Tuning a minibinder against NusB, one replacement at a time

The target is the transcription antitermination protein NusB, from Pseudomonadota.

Target sequence: MSAAERSTPLDKSRSRRRLARELALKGVYQWLLTGHDLAAIEQQLAEEADFPHTDHLLMLELLRTAIRHADAFRAKLAPFSRRAITDLDPIEHAILLIAAAEFAGHPETNHRVIIDEAIELAKRYGADEGYKFVNGVLDRFAKRERAVEFTSRS

Starting binder: NRRRSERLSPPGLPFLMGIQFLLGQGVSEEEVMREAEELAKEMSPDEAEEFLELVEKLIEEHRKRKAQ

A model of the two together, with the target as the first chain:
Amino acid sequence: MSAAERSTPLDKSRSRRRLARELALKGVYQWLLTGHDLAAIEQQLAEEADFPHTDHLLMLELLRTAIRHADAFRAKLAPFSRRAITDLDPIEHAILLIAAAEFAGHPETNHRVIIDEAIELAKRYGADEGYKFVNGVLDRFAKRERAVEFTSRS
Amino acid sequence: NRRRSERLSPPGLPFLMGIQFLLGQGVSEEEVMREAEELAKEMSPDEAEEFLELVEKLIEEHRKRKAQ
């Protein structure tokens, strides 16, 4: 089976959105570590090899929303984290901020998609078992932020 | 009063993101520093200084978590 037969328009759209979340992670992680301003981070991300292949609108919305509203998102996430947000591994911290931003700005994206993508990032970049922590926090966060999505599954 | 870099070099960022994974897998801090110093040779002096300071910071954070 050729590579072209395994790549449909829907598969390409999912790949571009997955890459957008990954690039947003790189940006938020850099921000957490360095405090560089948002414009400088956006310029650095535009130099990434994967940048031409991403969903640019999603990437920029996630990056900007996560950084600009980080204090509010930390406060919303804190009740569901057994560790203080300030003590989190920077990878886990950045993943949670990005997921919170997607929950807030993209009601068209089902909570299961947002959580599954966050878990995949945690598996790729995070410490062992970190994805379980991310999953536990976001499962409870989603029930609060997306209650409508849960009432149809009784 | 040295000014901080406005942004990280693209090769440096993926390395930083992997440090806690590598340390968790048992790669020594010495080996992590050795690899970081090789990458820093491809950076400007200001970028290299900031990059290596961040590597040291992430190693120290790992020590603190391990001590807990």

All structures and outcomes here are computational predictions, and none has been checked by experiment.

The first mutant carries Q25M, in the binder's first helix, where Gln25 forms a hydrogen bond with Asp128 in a loop of the target. The modelled interface deteriorates, and the mutant cannot be placed on NusB with confidence. Methionine has roughly the reach of glutamine but lacks an amide to donate a hydrogen bond to a carboxylate. That may contribute, although without a reliable structure the cause stays open. The starting design remains the incumbent, meaning the best design so far, on which each new mutant is built and against which it is judged.

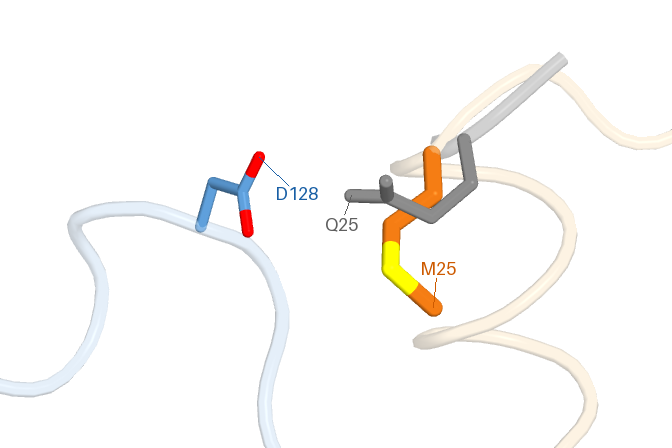
Q25M, laid onto the earlier design's pose near target Asp128, with the old side chain in gray, the new one in orange and the target's residues in blue. Each close-up shows one of several predicted models, with close polar atoms joined by dashes; a bond that most other predictions lack is treated as absent in the text.

In the same helix, F21Y adds a hydroxyl to a ring that only grazes the target's Tyr125 and Gly126. The predicted effect is neutral. The tyrosine brushes Gly126 and gains no firm partner, which suggests that the ring lies too far toward the rim of the interface for the hydroxyl to be of use. The incumbent keeps phenylalanine.

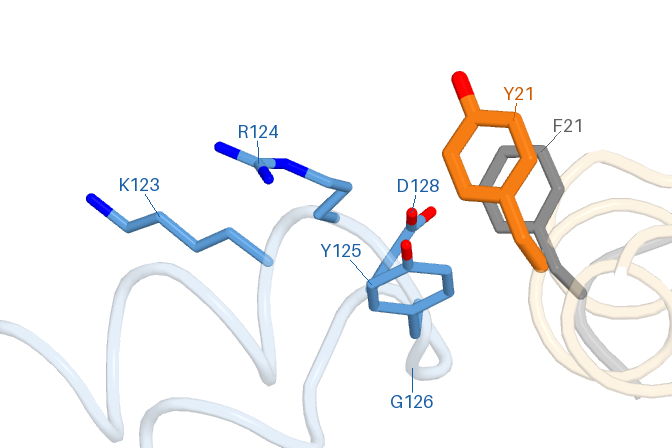
F21Y beside the target's Lys123, Arg124, Tyr125, Gly126 and Asp128.

L13F enlarges a first-helix residue that nestles against Lys26, Tyr29 and Gln30 on a target helix. The result is a predicted loss, with no dependable binding arrangement for the mutant. Both side chains are hydrophobic, so shape is the likelier problem: a broad, rigid ring may not fit where the smaller, branched leucine does. Leu13 stays.

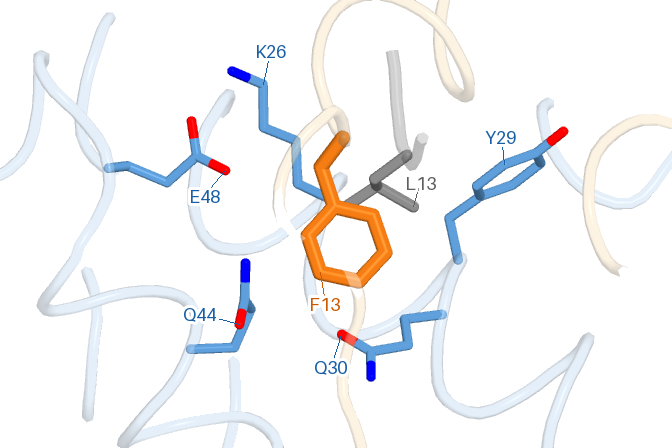
L13F among target residues Lys26, Tyr29, Gln30, Gln44 and Glu48.

R65G removes a side chain from the binder's third helix. Arg65 rests against the target's Asp89, while also lying near the similarly charged Arg83. This mutant is inferior by the score, and its position on the target becomes uncertain. Any relief from repulsion is apparently outweighed. Glycine gives up both the packing and the positive charge next to Asp89, and its flexibility tends to weaken helices, so either effect could be responsible. The arginine is retained.

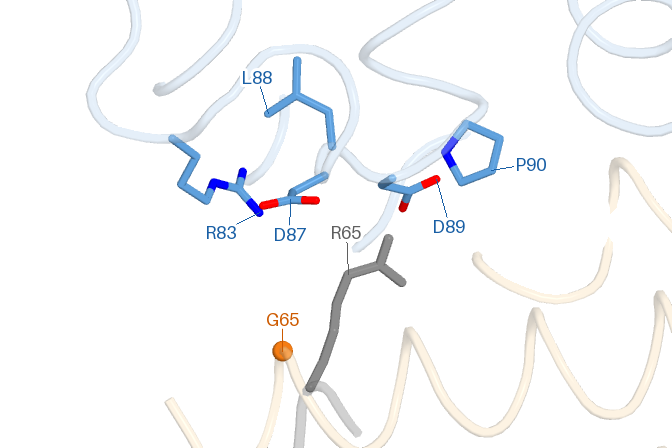
R65G next to the target's Arg83, Asp87, Leu88, Asp89 and Pro90.

With L22K, a charged side chain replaces a first-helix leucine that has no persistent contact with NusB. The modelled interface improves. Lys22 does not engage the target either, and the new contacts appear in the binder's N-terminal loop. There, Glu6 settles against target His36 and hydrogen-bonds to the backbone of target Asp37, while the backbone of Leu8 bonds to target Gln44. The benefit seems indirect, perhaps a small adjustment in how the binder folds or sits, but the contacts do not reveal how it arises. The L22K mutant becomes the incumbent.

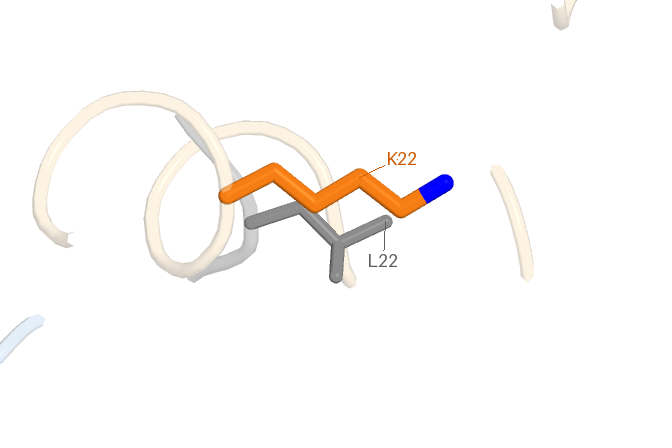
L22K, with no target residue close enough to be drawn.

F21Y is now tried alongside Lys22, in a background where Phe21 has no consistent contact with the target. Here the predicted effect is negative. The tyrosine just reaches Gly126 and Asp128 of NusB. In the binder's loop, Arg7 gains a backbone hydrogen bond to target His36, but Glu6 loses its bond to the backbone of target Asp37. The hydroxyl again finds no firm partner, and the shuffle in the loop may account for the cost. A replacement that is harmless in one background need not be harmless in another. Phe21 is kept.

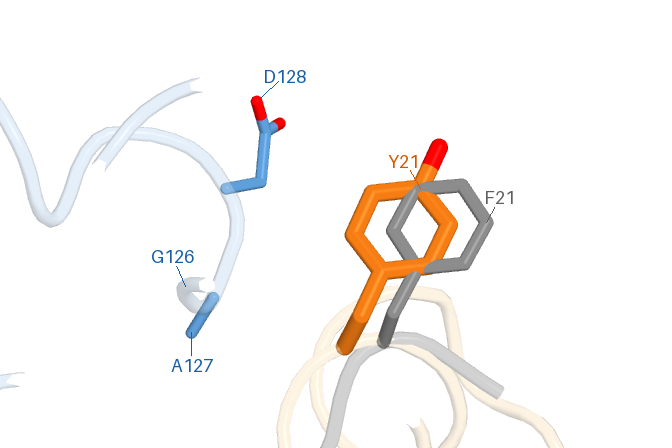
F21Y in the Lys22 background, near the target's Gly126, Ala127 and Asp128.

D46E lengthens an acidic side chain in the third helix, at a position with no lasting target contact. The modelled interface is essentially unchanged. Glu46 also stays clear of NusB, and keeping the same charge away from the interface would be expected to matter little. The incumbent stands.

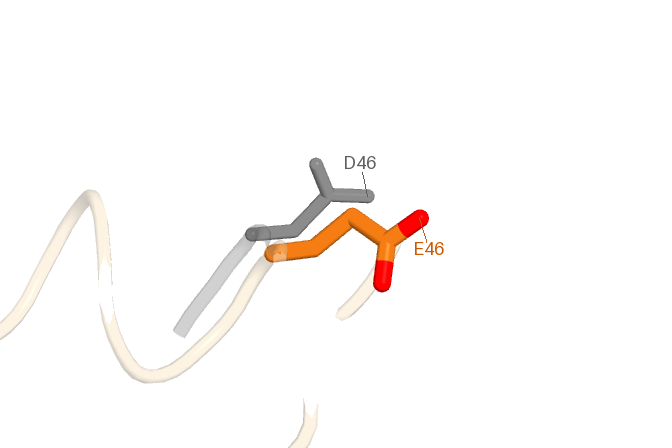
D46E, shown without target residues because none is nearby.

Near the start of the N-terminal loop, R3P replaces an arginine that has no stable hold on the target. A predicted loss follows. Pro3 makes no steady contact of its own, but the binder shifts. Its Glu6 gives up both the packing against target His36 and the bond to the backbone of target Asp37, and its Leu8 leaves target Gln30. Proline restricts the backbone and removes an amide hydrogen, which could alter the path of the loop residues that do bind. The loss of positive charge might also matter. Arg3 remains.

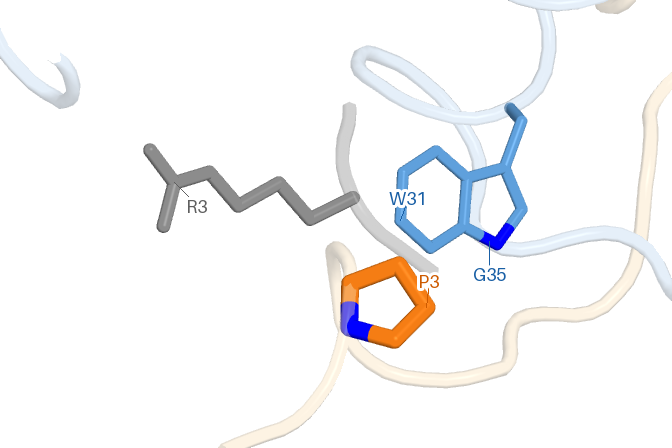
R3P near target Trp31 and Gly35, with the old binder laid onto the new pose.

L58Y puts a larger, partly polar ring in the third helix, where Leu58 lies against the target's Leu33 and Pro90. By the score, the mutant is inferior. The binder adopts a different pose, in which Tyr58 has no sustained contact with NusB. The small nonpolar patch formed by those target residues probably suits leucine better than a bulky ring tipped with a hydroxyl. The replacement is dropped.

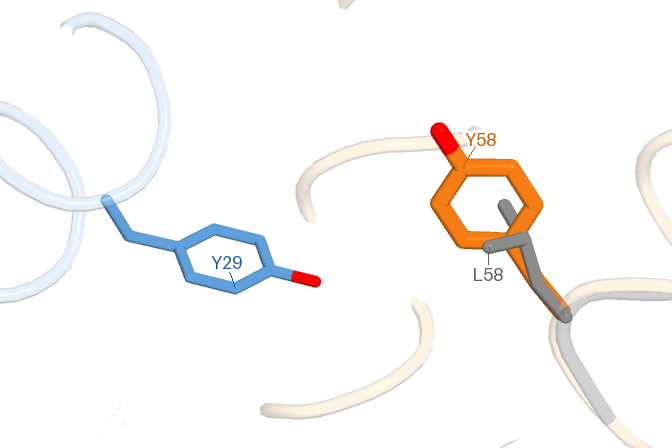
L58Y and target Tyr29, with the old binder superimposed on the new pose.

Q25M is tested in the Lys22 background, where Gln25 no longer has a regular partner on the target. The predicted loss is large, and no trustworthy pose emerges. Since the incumbent lacks a steady bond from this residue to target Asp128, breaking that bond cannot be the whole explanation for methionine's effect. Glutamine may help the binder hold its shape, or a polar group may simply suit this location, but the contacts do not settle the matter. Gln25 stays.

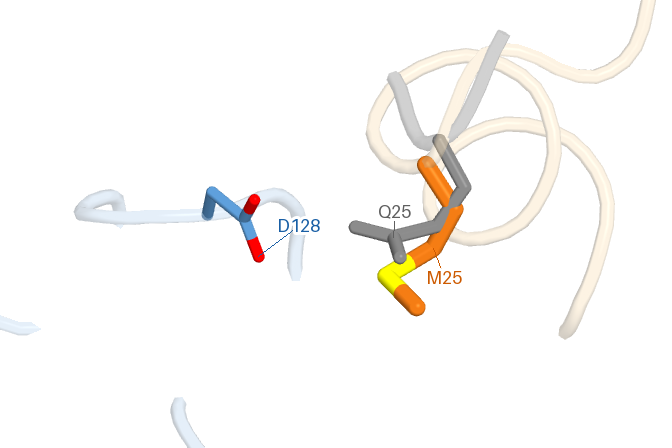
Q25M in the Lys22 background, laid onto the earlier design's pose beside target Asp128.

L58A shrinks the third-helix leucine that meets target Leu33 and Pro90 to a single methyl group. The modelled interface deteriorates. As with tyrosine, the binder takes up another pose and position 58 loses touch with the target. Alanine favors helices, so the more plausible cause is that it is too short to fill the space. With both a larger and a smaller residue faring worse, this site appears to select for a hydrophobic side chain of about leucine's size, and the incumbent keeps it.

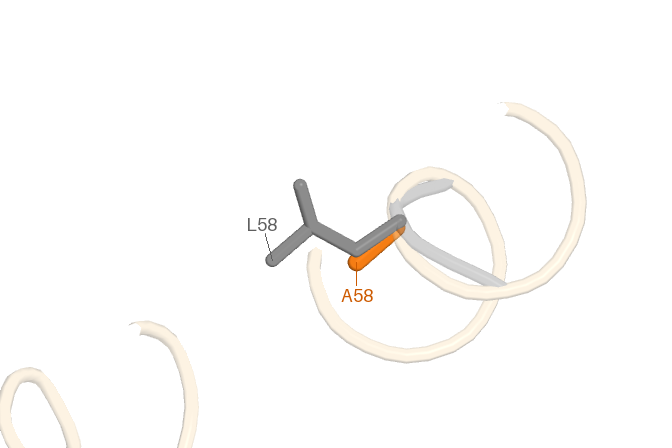
L58A, with the old binder laid onto the new pose and no target residue near enough to show.

P14D introduces an acid into the first helix, in place of a proline that makes no steady contact with NusB. It brings a large predicted gain. Asp14 forms a salt bridge with the target's Lys26, the same lysine that binder Leu13 packs against. Elsewhere, binder Pro10 comes to rest on target Glu47 and Glu48, and binder Gln20 on target Asp89. Binder Glu6 loses its bond to the backbone of target Asp37, and binder Leu8 its packing on target Gln30.

The new charge pair is the likeliest source of the gain, and it seems to outweigh the closeness of Asp14 to the target's negatively charged Glu48. Removing proline also restores a backbone amide hydrogen and may let the helix seat itself better, an effect this mutant cannot separate from the salt bridge. The design with L22K and P14D is the new incumbent.

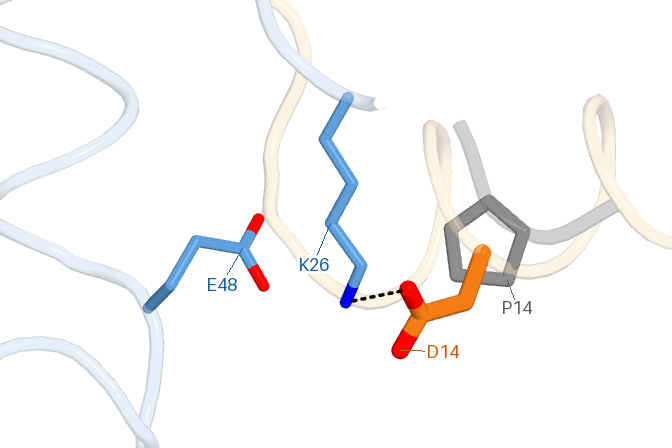
P14D with the target's Lys26 and Glu48.

R4S trades a long, charged side chain in the N-terminal loop for a short polar one, where Arg4 has no regular target contact. By the score, the mutant is level with the incumbent. Ser4 finds no partner either, and although binder Arg65 loses a hydrogen bond to the backbone of target Asp87, little seems to hang on it. The replacement is not carried forward.

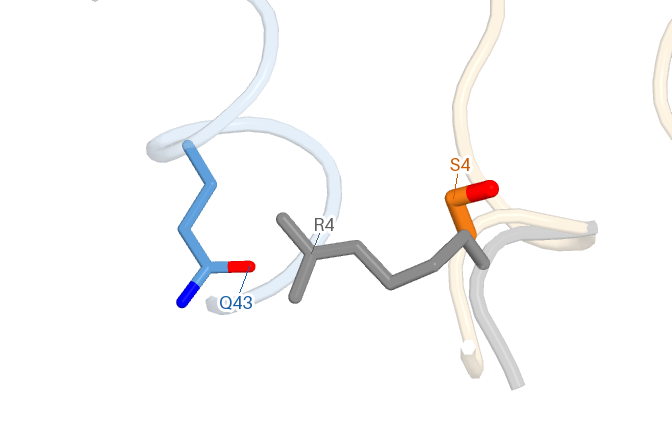
R4S in the vicinity of target Gln43.

F21E places an acid where the first-helix phenylalanine now skims the target's stretch from Lys123 to Gly126. There is no appreciable predicted gain or loss. Glu21 comes only into glancing contact with target Arg124 and forms no salt bridge. Binder Glu6 stops packing against target His36, and binder Arg65 loses its bonds to the backbone of target Asp87 and Leu88. An opposite charge in the neighborhood is apparently not enough unless the groups can actually pair. Phe21 remains.

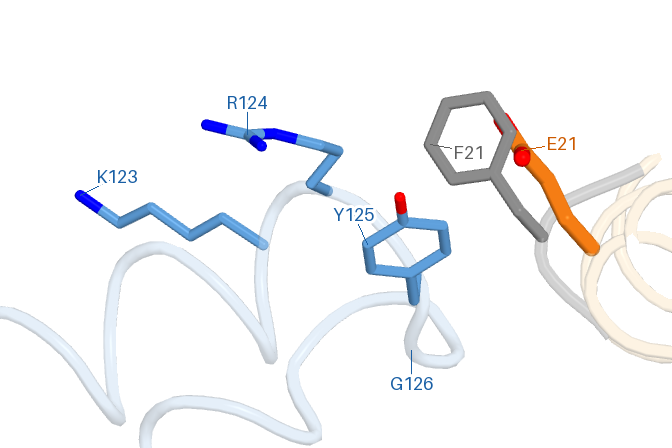
F21E beside target Lys123, Arg124, Tyr125 and Gly126.

Q20M replaces a first-helix glutamine that both hydrogen-bonds to and leans on the target's Asp89. The modelled interface holds about steady. Met20 packs against target Ala127 instead, while binder Glu6 again loses its packing on target His36. The new nonpolar contact may roughly compensate for the polar one, suggesting that this position can serve in either way. The incumbent retains Gln20.

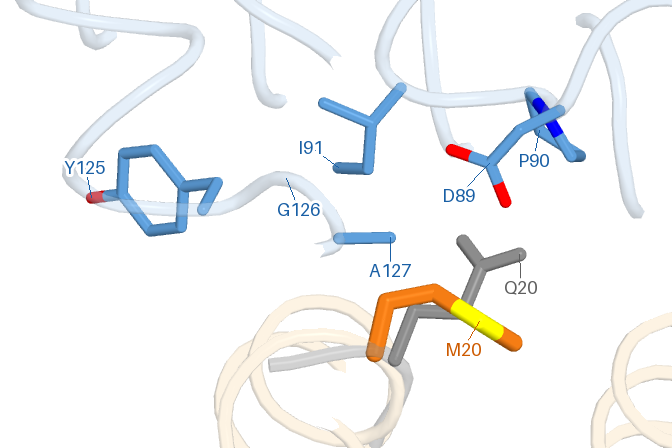
Q20M among the target's Asp89, Pro90, Ile91, Tyr125, Gly126 and Ala127.

S5T adds a methyl group to a loop serine that lightly touches target His36. The predicted effect is negligible. Thr5 has no persistent contact, binder Glu6 comes away from His36, and binder Arg65 loses its bonds to the backbone of target Asp87 and Leu88. These same contacts disappear with F21E at little cost, so they look dispensable in this background. Ser5 is kept.

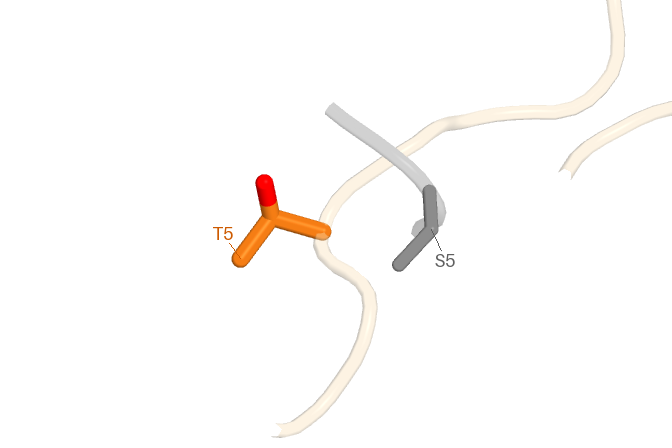
S5T, with the old binder laid onto the new pose and no target residue within drawing range.

P10D brings an acid to the beginning of the first helix, where Pro10 sits against the target's Glu47 and Glu48. The modelled interface deteriorates sharply. Asp10 hydrogen-bonds to target Gln44 and still packs on Glu48, and binder Leu8 gains packing and a backbone hydrogen bond with target Gln30. However, the new carboxylate lies close to that of Glu48, which already has binder Asp14 nearby. Repulsion probably overwhelms the added contacts, and the loss of proline's shape may add to the cost. Pro10 stays.

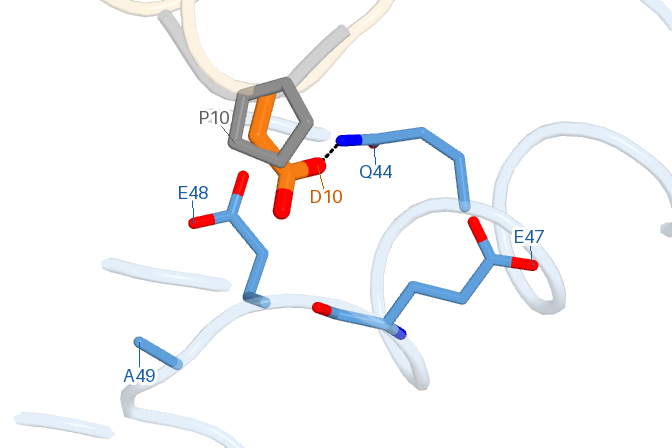
P10D facing target Gln44, Glu47, Glu48 and Ala49.

P10L puts an uncharged, hydrophobic side chain in place of the same proline against target Glu47 and Glu48. The predicted effect is negative, though less severe than with aspartate. Leu10 packs on both glutamates and on target Gln44, and binder Leu8 picks up target Gln30 and Thr34. Binder Arg65 loses its bonds to the backbone of target Asp87 and Leu88, but that has been tolerated before and explains little. Since both replacements do worse, proline probably contributes something of its own, such as a compact ring or a rigid start to the helix, with aspartate paying an additional penalty for its charge. The incumbent is unchanged.

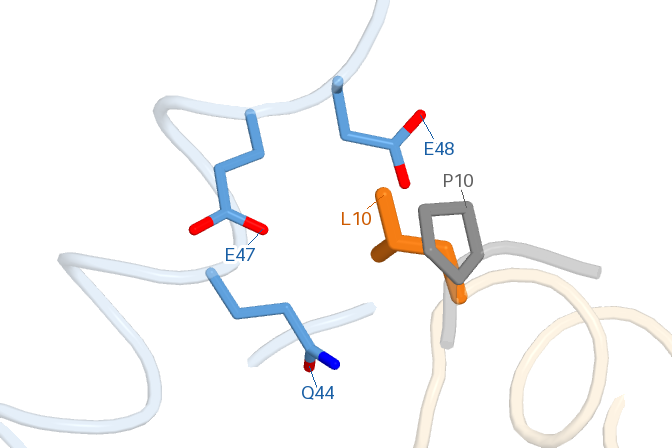
P10L facing target Gln44, Glu47 and Glu48.

The best design overall carries L22K and P14D. It is far superior to the starting binder by the score, and its interface is predicted with confidence.

Final binder: NRRRSERLSPPGLDFLMGIQFKLGQGVSEEEVMREAEELAKEMSPDEAEEFLELVEKLIEEHRKRKAQ

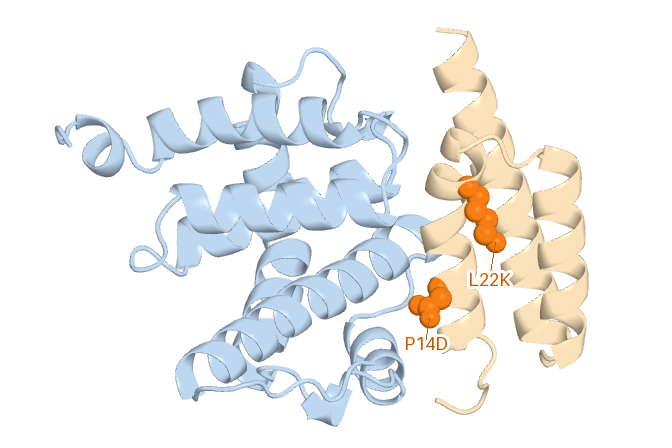
The whole final complex, with the target in pale blue, the binder in pale orange and the side chains that differ from the start as orange spheres.

Against NusB, the predictions favor a closely fitted hydrophobic center. Binder Leu13 lies against target Lys26, Tyr29 and Gln30, and binder Leu58 against target Leu33 and Pro90. Both positions appear to prefer leucine's size: aromatic rings fare worse at each, as does alanine at 58. Binder Met17 covers target Leu25, Lys26, Tyr29, Ile91 and Tyr125, while binder Leu16 and Leu54 meet target Tyr29 and Leu33, respectively. These positions are not varied here, so their preferences are untested.

Around that center, the predictions favor an acid at binder position 14 to pair with target Lys26, proline at 10 against target Glu47 and Glu48, and arginine rather than glycine at 65 beside target Asp89. Position 20 accepts glutamine or methionine, and position 21 offers no gain from tyrosine or glutamate. The binder's N-terminal loop adds contacts from Glu6 to target His36, from Arg7 to target Glu47 and from Leu8 to target Gln44, and binder Glu50 also bonds to His36.

Residues without a steady contact matter too, since the models prefer lysine to leucine at binder position 22, glutamine to methionine at 25 and arginine to proline at 3. What they most strongly disfavor is methionine at 25 and an acid at 10, where it faces the target's glutamates.